Engineer: The target is an ABM domain-containing protein from Ewingella americana: MEVRVVATVVAKPEFVKEVTDAMHQLIEHSRQELGCLQYDLHQDIDHPETFIFYERWASQEALSQHNETEHLVGFARFIEKKVARLDIKRLKKIG

The starting binder is an antibody Fv: VH: QVQLVQSGAEVKKPGASVKVSCKASGYIFQLAAIHWVRQAPGQGLEWMGRIFGFDGVAKYAPRLQDRVTMTRDTSTSTVYMELSSLRSEDTAVYYCASLYGPEMYWGQGTTVTVSS VL: DVVMTQSPLSLPVTLGQPASISCKSSQSLVDANGNTHLNWFQQRPGQSPRRLIYQVSKRVPGVPDRFSGSGSGTDFTLKISRVEAEDVGVYYCLQRLNGTYLFGQGTRLEIK

Here is the predicted structure of the unmutated complex.
Amino acid sequence: MEVRVVATVVAKPEFVKEVTDAMHQLIEHSRQELGCLQYDLHQDIDHPETFIFYERWASQEALSQHNETEHLVGFARFIEKKVARLDIKRLKKIG
Amino acid sequence: QVQLVQSGAEVKKPGASVKVSCKASGYIFQLAAIHWVRQAPGQGLEWMGRIFGFDGVAKYAPRLQDRVTMTRDTSTSTVYMELSSLRSEDTAVYYCASLYGPEMYWGQGTTVTVSS
Amino acid sequence: DVVMTQSPLSLPVTLGQPASISCKSSQSLVDANGNTHLNWFQQRPGQSPRRLIYQVSKRVPGVPDRFSGSGSGTDFTLKISRVEAEDVGVYYCLQRLNGTYLFGQGTRLEIK
């Protein structure tokens, strides 16, 4: 069963460019994963430091494997001191 | 600086349960897994399971899956490992560890002693 | 059932000499994406373990270059080119297969 994820990343203002570049690298590697159905990055129109990932995964196992990849773990370490806030929600579609 | 701070030592009787906590700081809790690994006196390391910070989804070692439960609290960045139906063979040091980047960061260990 | 076998279990070494530790899996450690999930850990006396090598051969930053990992499929090796006094401890391989992790039995390295 598909699992959907929304992740909100608020970059610190001085690191917006650097974090954005890292996010594009993350997208590239994540889209190559066998269970990745969708992996899209959005920027809040009114808050350019606020980014939202929308992800679709083929199964919970595919999402669990994604969370163990070197590209995600490497990204997490890279952004550690460069983001002000992170929120991740696992979703089911109800509409 | 990544830190994992575990709850204190426990002495338990056979048949009881123990719940060990592991508070994480210095990294983004939601983006990493916390593993539990134990080491009986004079023995090697045994992987018990892992839990993801963001969704609380756990996977357990098959040998322990009937007795171990892992949970987390994102508001306190804390993971819990509960082991039930304790036996003397469960006497060990219990470590939490975070897979965060190429390093793996370890808690200080929690000694659990099971004796009659 | 997957079995991880380390050899030797005890490894006395003269200072400055090389050391080699073997880890064998009963099943291939290559996942569906072609990645091999084999790690090497060191545990010094009285300390928590630390990771030395990940993905077979990648050295963790800060680990001395005298440590190297190699292997493929089911057979893996950790080498120390010149053993130093601080290398005393127990070495473990750790593998991931199908979302579960398994340590080898450990190899105790001692200075003779």
């Amino acid at each position: 069963m598909e699992v959907r994820v929304v992740a909100t990343v608020v970059a610190k203002p001085e690191f917006v460019k650097e974090v954005t570049d890292a996010m594009h690298q993350l997208i590239e590697h994540s889209r190559q994963e066998l269970g990745c159905l969708q992996y899209d990055l959005h920027q809040d129109i009114d808050h350019p430091e606020t980014f939202i990932f929308y992800e679709r995964w083929a199964s919970q196992e595919a999402l669990s494997q994604h969370n163990e990849t070197e590209h995600l773990v490497g990204f997490a370490r890279f952004i550690e001191k460069k983001v002000a806030r992170l929120d991740i929600k696992r979703l089911k579609k109800i509409g | 600086q990544v830190q994992l701070v575990q709850s204190g030592a426990e002495v338990k009787k056979p048949g009881a349960s123990v719940k060990v906590s592991c508070k994480a700081s210095g990294y983004i809790f939601q983006l990493a897994a916390i593993h539990w690994v134990r080491q009986a006196p004079g023995q090697g390391l045994e992987w018990m399971g892992r839990i993801f910070g963001f969704d609380g989804v756990a996977k357990y070692a098959p040998r322990l899956q009937d007795r171990v439960t892992m949970t987390r609290d994102t508001s306190t960045s804390t993971v819990y490992m509960e082991l039930s139906s304790l036996r003397s063979e469960d006497t060990a040091v219990y470590y939490c560890a975070s897979l965060y980047g190429p390093e793996m960061y370890w808690g200080q260990g929690t000694t659990v002693t099971v004796s009659s | 059932d997957v079995v991880m076998t380390q050899s030797p279990l005890s490894l006395p070494v003269t200072l400055g000499q090389p050391a080699s530790i073997s880890c064998k899996s009963s099943q291939s450690l290559v996942d569906a994406n072609g990645n091999t999930h084999l790690n090497w850990f060191q545990q010094r006396p009285g300390q928590s373990p630390r990771r030395l090598i990940y993905q077979v051969s990648k050295r963790v930053p800060g680990v001395p270059d005298r440590f190297s990992g190699s292997g493929s499929g089911t057979d893996f090796t950790l080498k120390i080119s010149r053993v130093e006094a601080e290398d005393v401890g127990v070495y473990y391989c750790l593998q991931r297969l199908n979302g579960t992790y398994l340590f080898g039995q450990g190899t105790r390295l001692e200075i003779k």

Analyst: All structures here are models of the target with the binder, and every outcome is predicted from them rather than measured.

Engineer: Numbering sequentially along each chain, with H: and L: marking the binder's heavy and light chains, the first variant swaps H:aspartate 55 to isoleucine, H:proline 102 to valine and L:leucine 29 to valine. What happens?

Analyst: Computed binding goes down sharply. In the starting design, our baseline, H:Asp55 forms a salt bridge with target Arg90, H:Pro102 grazes target Arg77, and L:Leu29 has no stable contact. Isoleucine cannot pair with a charge, which may contribute, but the variant has no reliable pose and the swaps cannot be separated.

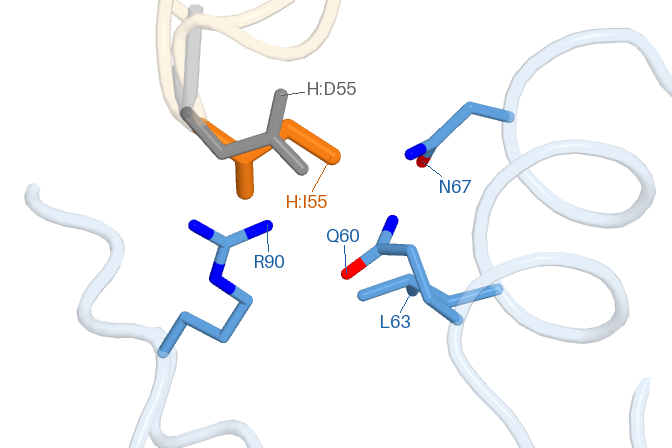
H:aspartate 55 to isoleucine, overlaid on the earlier pose, with the old side chain gray, the new one orange, and target residues including Asn67 and Arg90 blue. Here and below, any dashes link polar atoms that lie close in one sampled model; the text goes by what most predictions agree on, which may be fewer bonds.

Engineer: What about H:glutamine 30 to tryptophan with L:glutamine 55 to asparagine?

Analyst: That is a large predicted loss. H:Gln30 hydrogen-bonds to the backbone of target Leu86, and L:Gln55 rests against target Glu70. Bulky tryptophan might disrupt the bond and asparagine might fall short, though the new contacts are uncertain.

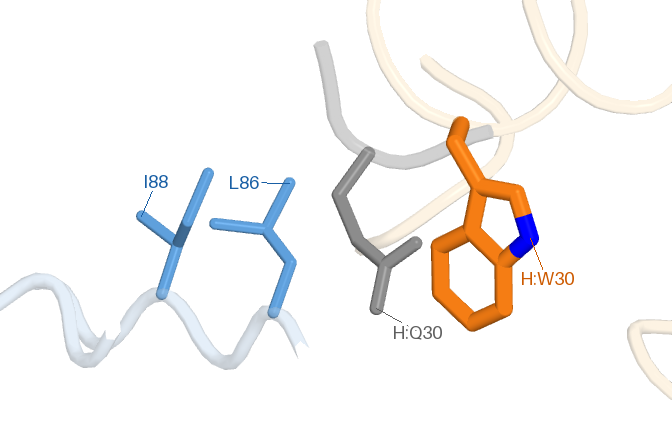
H:glutamine 30 to tryptophan, near target Leu86 and Ile88.

Engineer: And L:glutamine 55 to tyrosine alone?

Analyst: It ranks lower than the baseline. The complex cannot be placed with confidence, so I can only infer that a rigid ring suits the space beside target Glu70 less well than flexible glutamine.

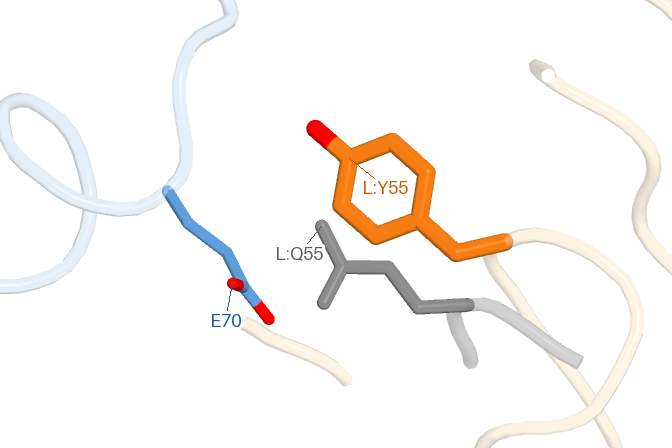
L:glutamine 55 to tyrosine, beside target Glu70.

Engineer: How does H:leucine 99 to tyrosine fare?

Analyst: It underperforms badly in silico. H:Leu99, in CDR-H3, only brushes target Val73. No dependable pose shows what tyrosine does, but it may crowd its own loop.

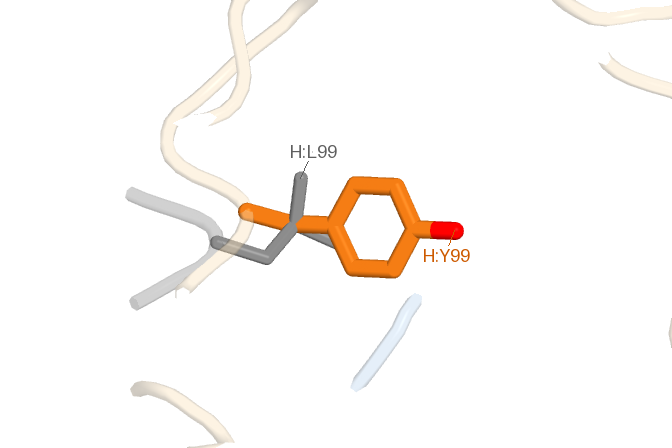
H:leucine 99 to tyrosine, with no target residue close enough to draw.

Engineer: Next come H:aspartate 55 to tyrosine, L:asparagine 33 to isoleucine and L:tyrosine 54 to lysine.

Analyst: Computed binding goes down, so the starting design remains the baseline. The swaps remove the charge that pairs with target Arg90 and replace L:Asn33 against target Leu34 and the framework residue L:Tyr54 against target Glu70. Any of these could matter, and the new arrangement is unresolved.

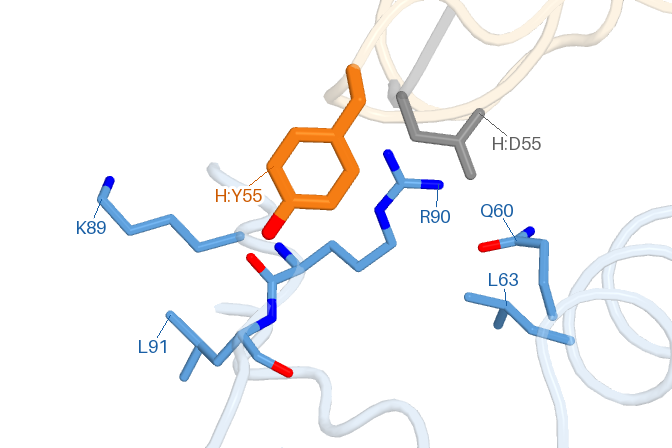
H:aspartate 55 to tyrosine, overlaid on the earlier pose near target Gln60, Leu63 and Arg90.

Engineer: What of H:isoleucine 28 to phenylalanine, H:phenylalanine 54 to asparagine and L:histidine 37 to asparagine?

Analyst: The modelled interface improves, and this becomes the baseline. In CDR-H1, H:Phe28 keeps isoleucine's contacts with target Glu80 and Leu86 while trading Ile79 for Val83. H:Asn54 stays against target Ile88 but gives up Arg90, and position L:37 has no stable contact either way. H:Tyr100 also gains a hydrogen bond to target Glu80. The new ring may suit that largely hydrophobic patch, but no single swap can take the credit.

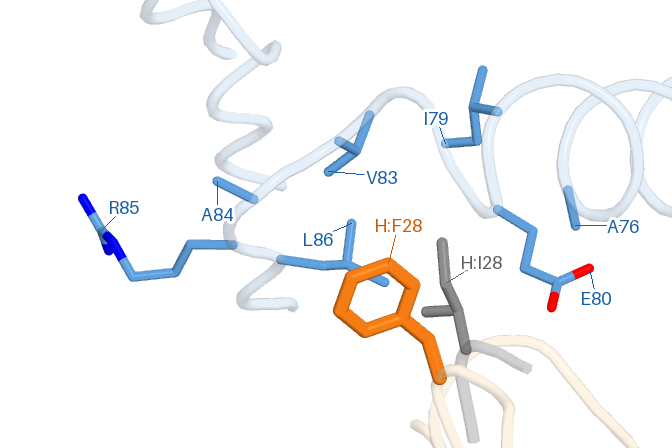
H:isoleucine 28 to phenylalanine, among target Ile79, Glu80, Val83 and Leu86.

Engineer: From there, what do H:proline 102 to valine and H:glutamate 103 to aspartate do?

Analyst: They bring a predicted loss. Valine skims target Arg77 as proline does, and aspartate keeps the salt bridge to it, so the contacts do not explain the drop. Losing proline's rigidity or shortening the acid might strain CDR-H3.

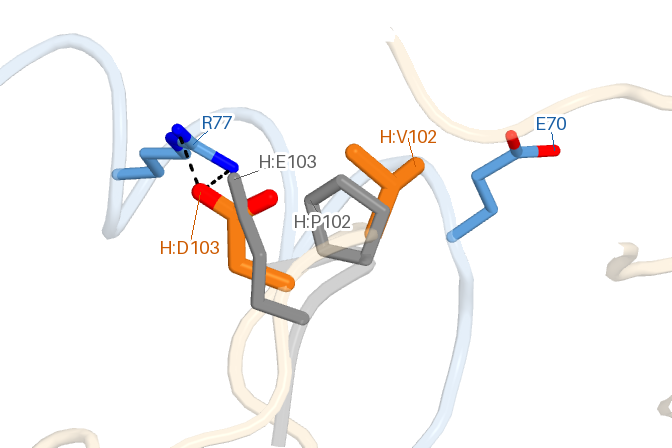
H:glutamate 103 to aspartate and H:proline 102 to valine, with target Glu70 and Arg77.

Engineer: How about L:leucine 29 to valine with L:tyrosine 101 to histidine?

Analyst: This variant outperforms the baseline in silico, and both swaps carry forward. L:His101 keeps the hydrogen bond to target Glu68 without tyrosine's packing, while L:Val29, like leucine, has no lasting contact. Elsewhere, L:Asn33 settles against target Leu34, L:Arg51 gains a salt bridge to target Glu70, and H:Tyr100 loses its bond to target Glu80. That suggests a small repositioning of the light chain, which either swap could cause.

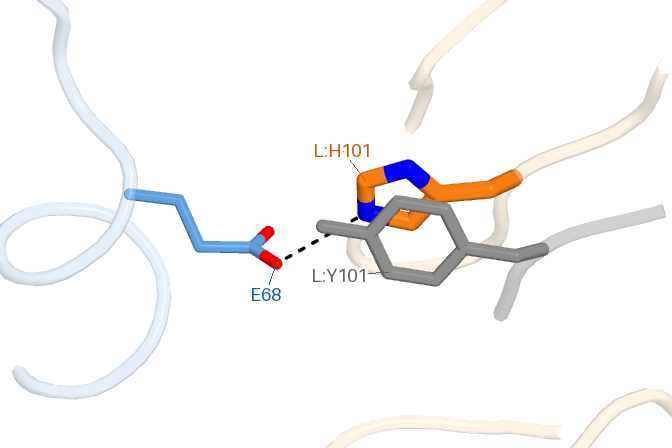
L:tyrosine 101 to histidine, beside target Glu68.

Engineer: And H:phenylalanine 52 to methionine plus L:asparagine 98 to tyrosine?

Analyst: The modelled interface deteriorates severely. H:Phe52 lies across target Ser64, Asn67 and Glu68, whereas methionine reaches only Asn67. Position L:98 stays marginal, near target Glu61 and Gln65. Target Glu68 also loses its L:Arg96 packing and L:His101 bond, and new polar contacts to target Glu70 and Glu80 do not compensate. The flat ring probably helps seat this helix, though its effect is not isolated.

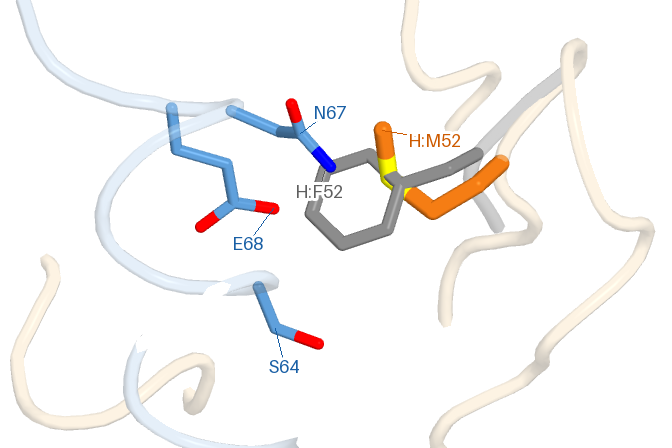
H:phenylalanine 52 to methionine, facing target Ser64, Asn67 and Glu68.

Engineer: What does H:phenylalanine 28 to leucine do by itself?

Analyst: Computed binding is about level, so phenylalanine stays. Leucine holds target Glu80 and Leu86 and touches Ile79 in place of Val83. The patch seems to accept either hydrophobic shape.

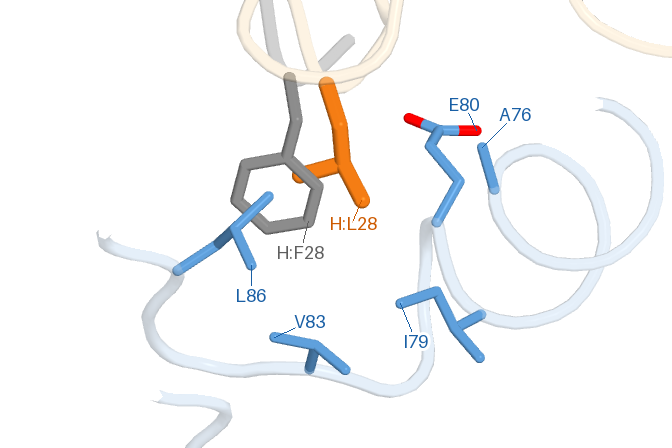
H:phenylalanine 28 to leucine, among target Ile79, Glu80, Val83 and Leu86.

Engineer: And H:phenylalanine 28 to glycine, together with H:asparagine 54 to threonine?

Analyst: That ranks lower. Glycine makes a backbone hydrogen bond to target Glu80 but gives up the ring's packing, while threonine sits closer against target Ile88. H:Tyr100 also loses target Ala76, and H:Tyr105 its bond to target Arg77. Uncovering the hydrophobic patch is a plausible cause, although threonine may share the blame.

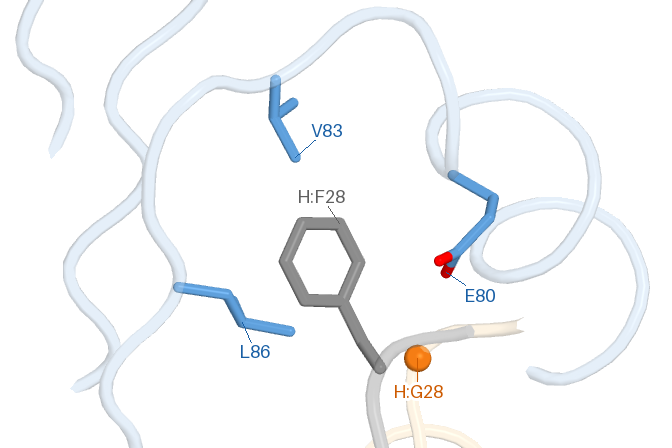
H:phenylalanine 28 to glycine, near target Glu80, Val83 and Leu86.

Engineer: What comes of H:alanine 33 to isoleucine?

Analyst: A large predicted gain, making this the baseline. Alanine has no stable contact, whereas isoleucine reaches from CDR-H1 to press against target Glu68, probably filling a gap beside it. A glutamate has a hydrocarbon stem that can accept such packing. H:Phe28 also gains a backbone hydrogen bond to target Glu80. The same H:Tyr100 and H:Tyr105 contacts disappear as in the previous variant, so they appear dispensable.

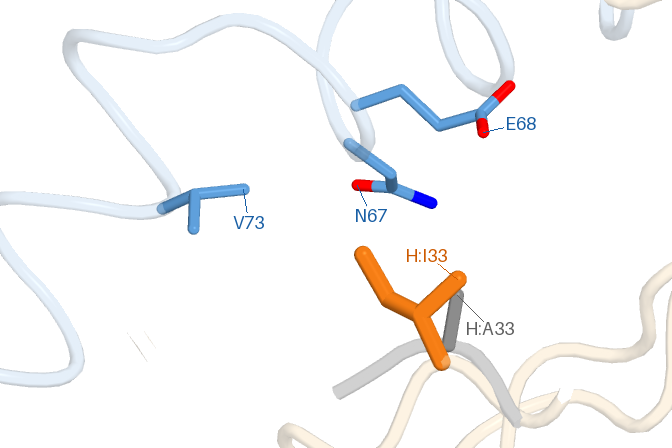
H:alanine 33 to isoleucine, with target Asn67, Glu68 and Val73.

Engineer: Now take H:asparagine 54 to serine and L:glutamine 55 to histidine.

Analyst: Computed binding drops steeply. Serine makes fuller contact with target Ile88, but histidine hardly reaches target Glu70, and H:Gln30 loses its bond to the target Leu86 backbone. Each variant replacing L:Gln55 has ranked lower, which suggests glutamine fits well there, although only the tyrosine swap stands alone.

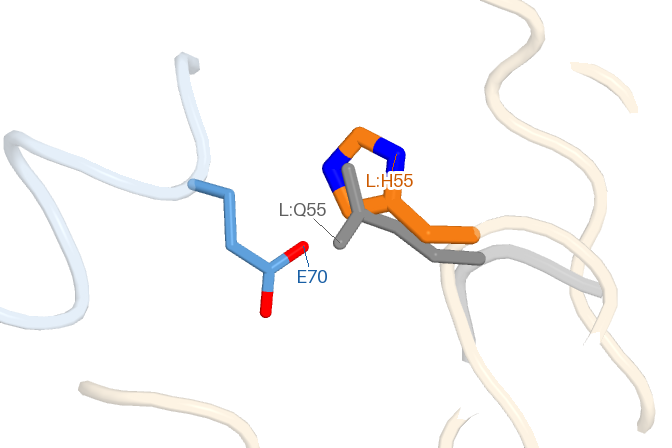
L:glutamine 55 to histidine, beside target Glu70.

Engineer: How does H:asparagine 54 to tyrosine compare?

Analyst: It ranks about the same and is not kept. Asparagine only grazes target Ile88, while tyrosine packs against it and hydrogen-bonds to target Asn67. The added contacts bring no clear benefit, perhaps because they only repay the cost of displacing water.

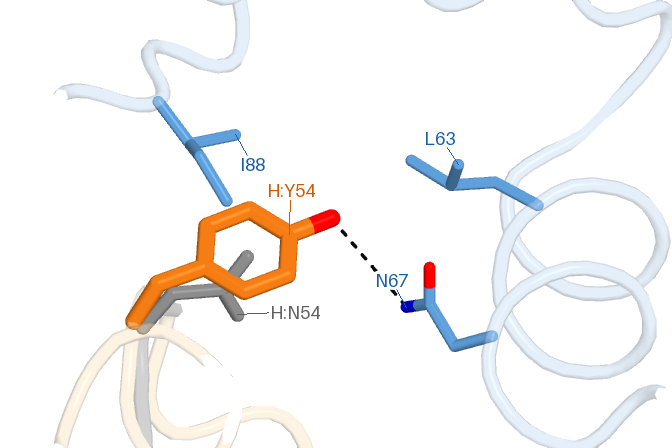
H:asparagine 54 to tyrosine, near target Leu63, Asn67 and Ile88.

Engineer: What about H:tyrosine 100 to asparagine with L:tyrosine 54 to methionine?

Analyst: The pair underperforms in silico. H:Tyr100 lies against target Arg77 and Glu80, but asparagine meets target Val73 instead, and H:Leu99 loses its contact there. Methionine only skims target Glu70, which L:Gln55 also releases, and the H:Phe28 backbone bond goes. One or both rings may brace the binder along this helix.

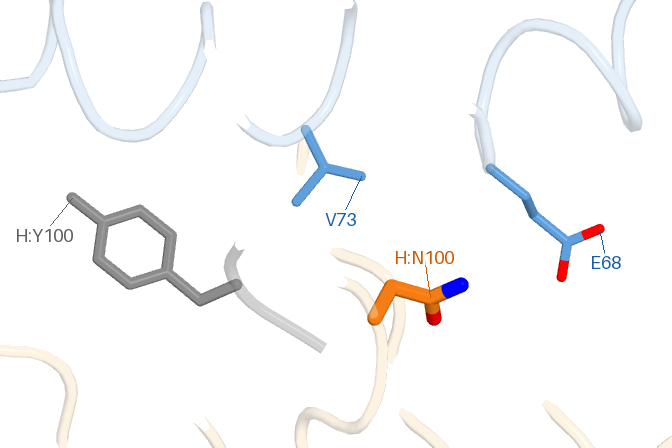
H:tyrosine 100 to asparagine, with the old binder overlaid on the new pose, near target Glu68 and Val73.

Engineer: And H:phenylalanine 28 to leucine, H:asparagine 54 to phenylalanine and L:alanine 32 to proline?

Analyst: The modelled interface deteriorates. This time H:Leu28 keeps target Glu80 but loses Val83 and Leu86. H:Phe54 regains target Ile88 and Arg90, and L:Pro32 brushes target Leu34 as alanine does. Leucine alone is neutral on an earlier baseline, so the cause may be its thinner packing here, proline constraining CDR-L1, or the combination.

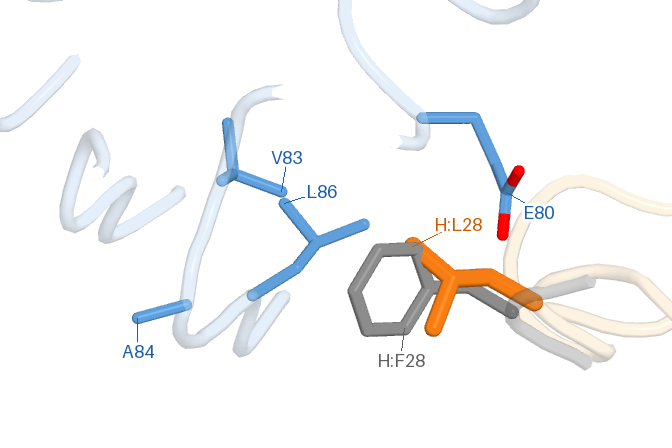
H:phenylalanine 28 to leucine, near target Glu80, Val83, Ala84 and Leu86.

Engineer: What follows from H:tyrosine 27 to valine, H:leucine 31 to isoleucine and H:tyrosine 100 to phenylalanine?

Analyst: The variant ranks far lower. H:Ile31 still meets target Ala76 and Leu86, but H:Val27 scarcely reaches target Glu80, and H:Phe100 leaves it, keeping only Arg77. The H:Phe28 and H:Gln30 hydrogen bonds vanish, as does H:Val57's contact with target Gln60. Together the swaps seem to unseat CDR-H1.

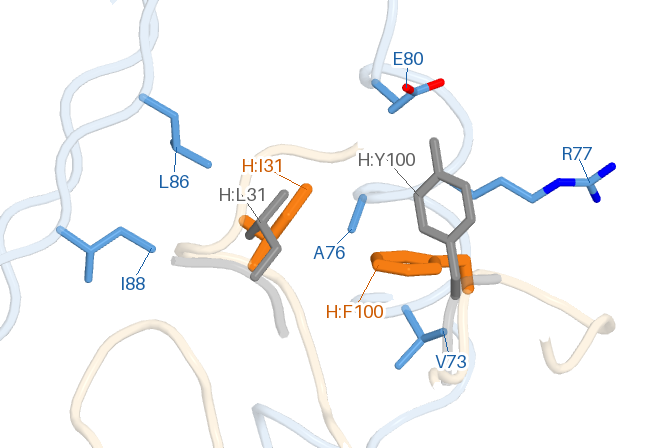
H:leucine 31 to isoleucine and H:tyrosine 100 to phenylalanine, with target Ala76, Arg77, Glu80 and Leu86.

Engineer: And H:tyrosine 100 to phenylalanine with L:alanine 32 to serine and L:histidine 101 to tyrosine?

Analyst: Computed binding is essentially unchanged, and the baseline stands. Here H:Phe100 keeps both target Arg77 and Glu80, L:Ser32 lightly touches target Leu34 and Gln65, and L:Tyr101 retains the bond to target Glu68 while adding packing. The H:Tyr100 hydroxyl thus looks optional, hinting that the previous loss involves the CDR-H1 swaps.

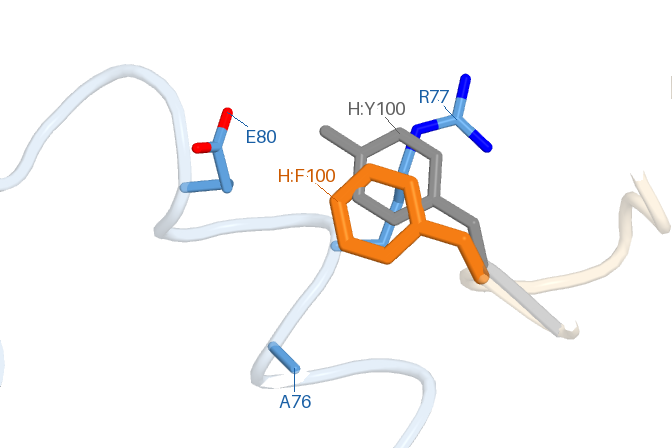
H:tyrosine 100 to phenylalanine, beside target Ala76, Arg77 and Glu80.

Engineer: Which design is best overall?

Analyst: The one that adds H:Ile33 to the earlier H:Phe28, H:Asn54, L:Asn37, L:Val29 and L:His101. It ranks far above the start, with a confidently predicted interface: VH: QVQLVQSGAEVKKPGASVKVSCKASGYFFQLAIIHWVRQAPGQGLEWMGRIFGNDGVAKYAPRLQDRVTMTRDTSTSTVYMELSSLRSEDTAVYYCASLYGPEMYWGQGTTVTVSS VL: DVVMTQSPLSLPVTLGQPASISCKSSQSVVDANGNTNLNWFQQRPGQSPRRLIYQVSKRVPGVPDRFSGSGSGTDFTLKISRVEAEDVGVYYCLQRLNGTHLFGQGTRLEIK

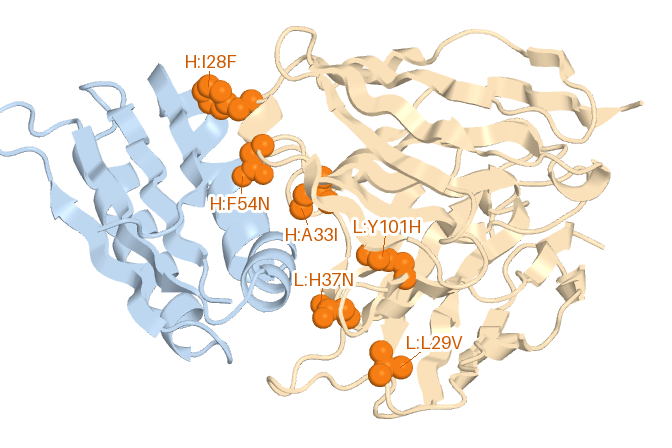
The whole final complex, with the target pale blue, the binder pale orange, and side chains that differ from the start as orange spheres.

Engineer: So what does this target want from a binder?

Analyst: The predictions favor surrounding target Glu68 with both packing and polar partners. H:Ile33 is the clearest single gain, alongside the H:Phe52 ring, a salt bridge from H:Arg50, contact from L:Arg96, and a hydrogen bond from histidine or tyrosine at L:101.

They also favor covering the target's Glu80 to Leu86 stretch with a sizeable hydrophobic residue at H:28, supported by H:Tyr27, H:Leu31 and an aromatic ring at H:100, with H:Gln30 bonding to the target backbone. The best design keeps H:Asp55 and H:Glu103 opposite target Arg90 and Arg77, and L:Tyr54 and L:Gln55 against target Glu70. Position H:54 accepts asparagine or tyrosine about equally.

Single swaps argue against tyrosine at H:99 or L:55. Combined swaps suggest, less firmly, avoiding glycine at H:28, loss of the H:55 charge, and removal of the rings at H:52 or H:100.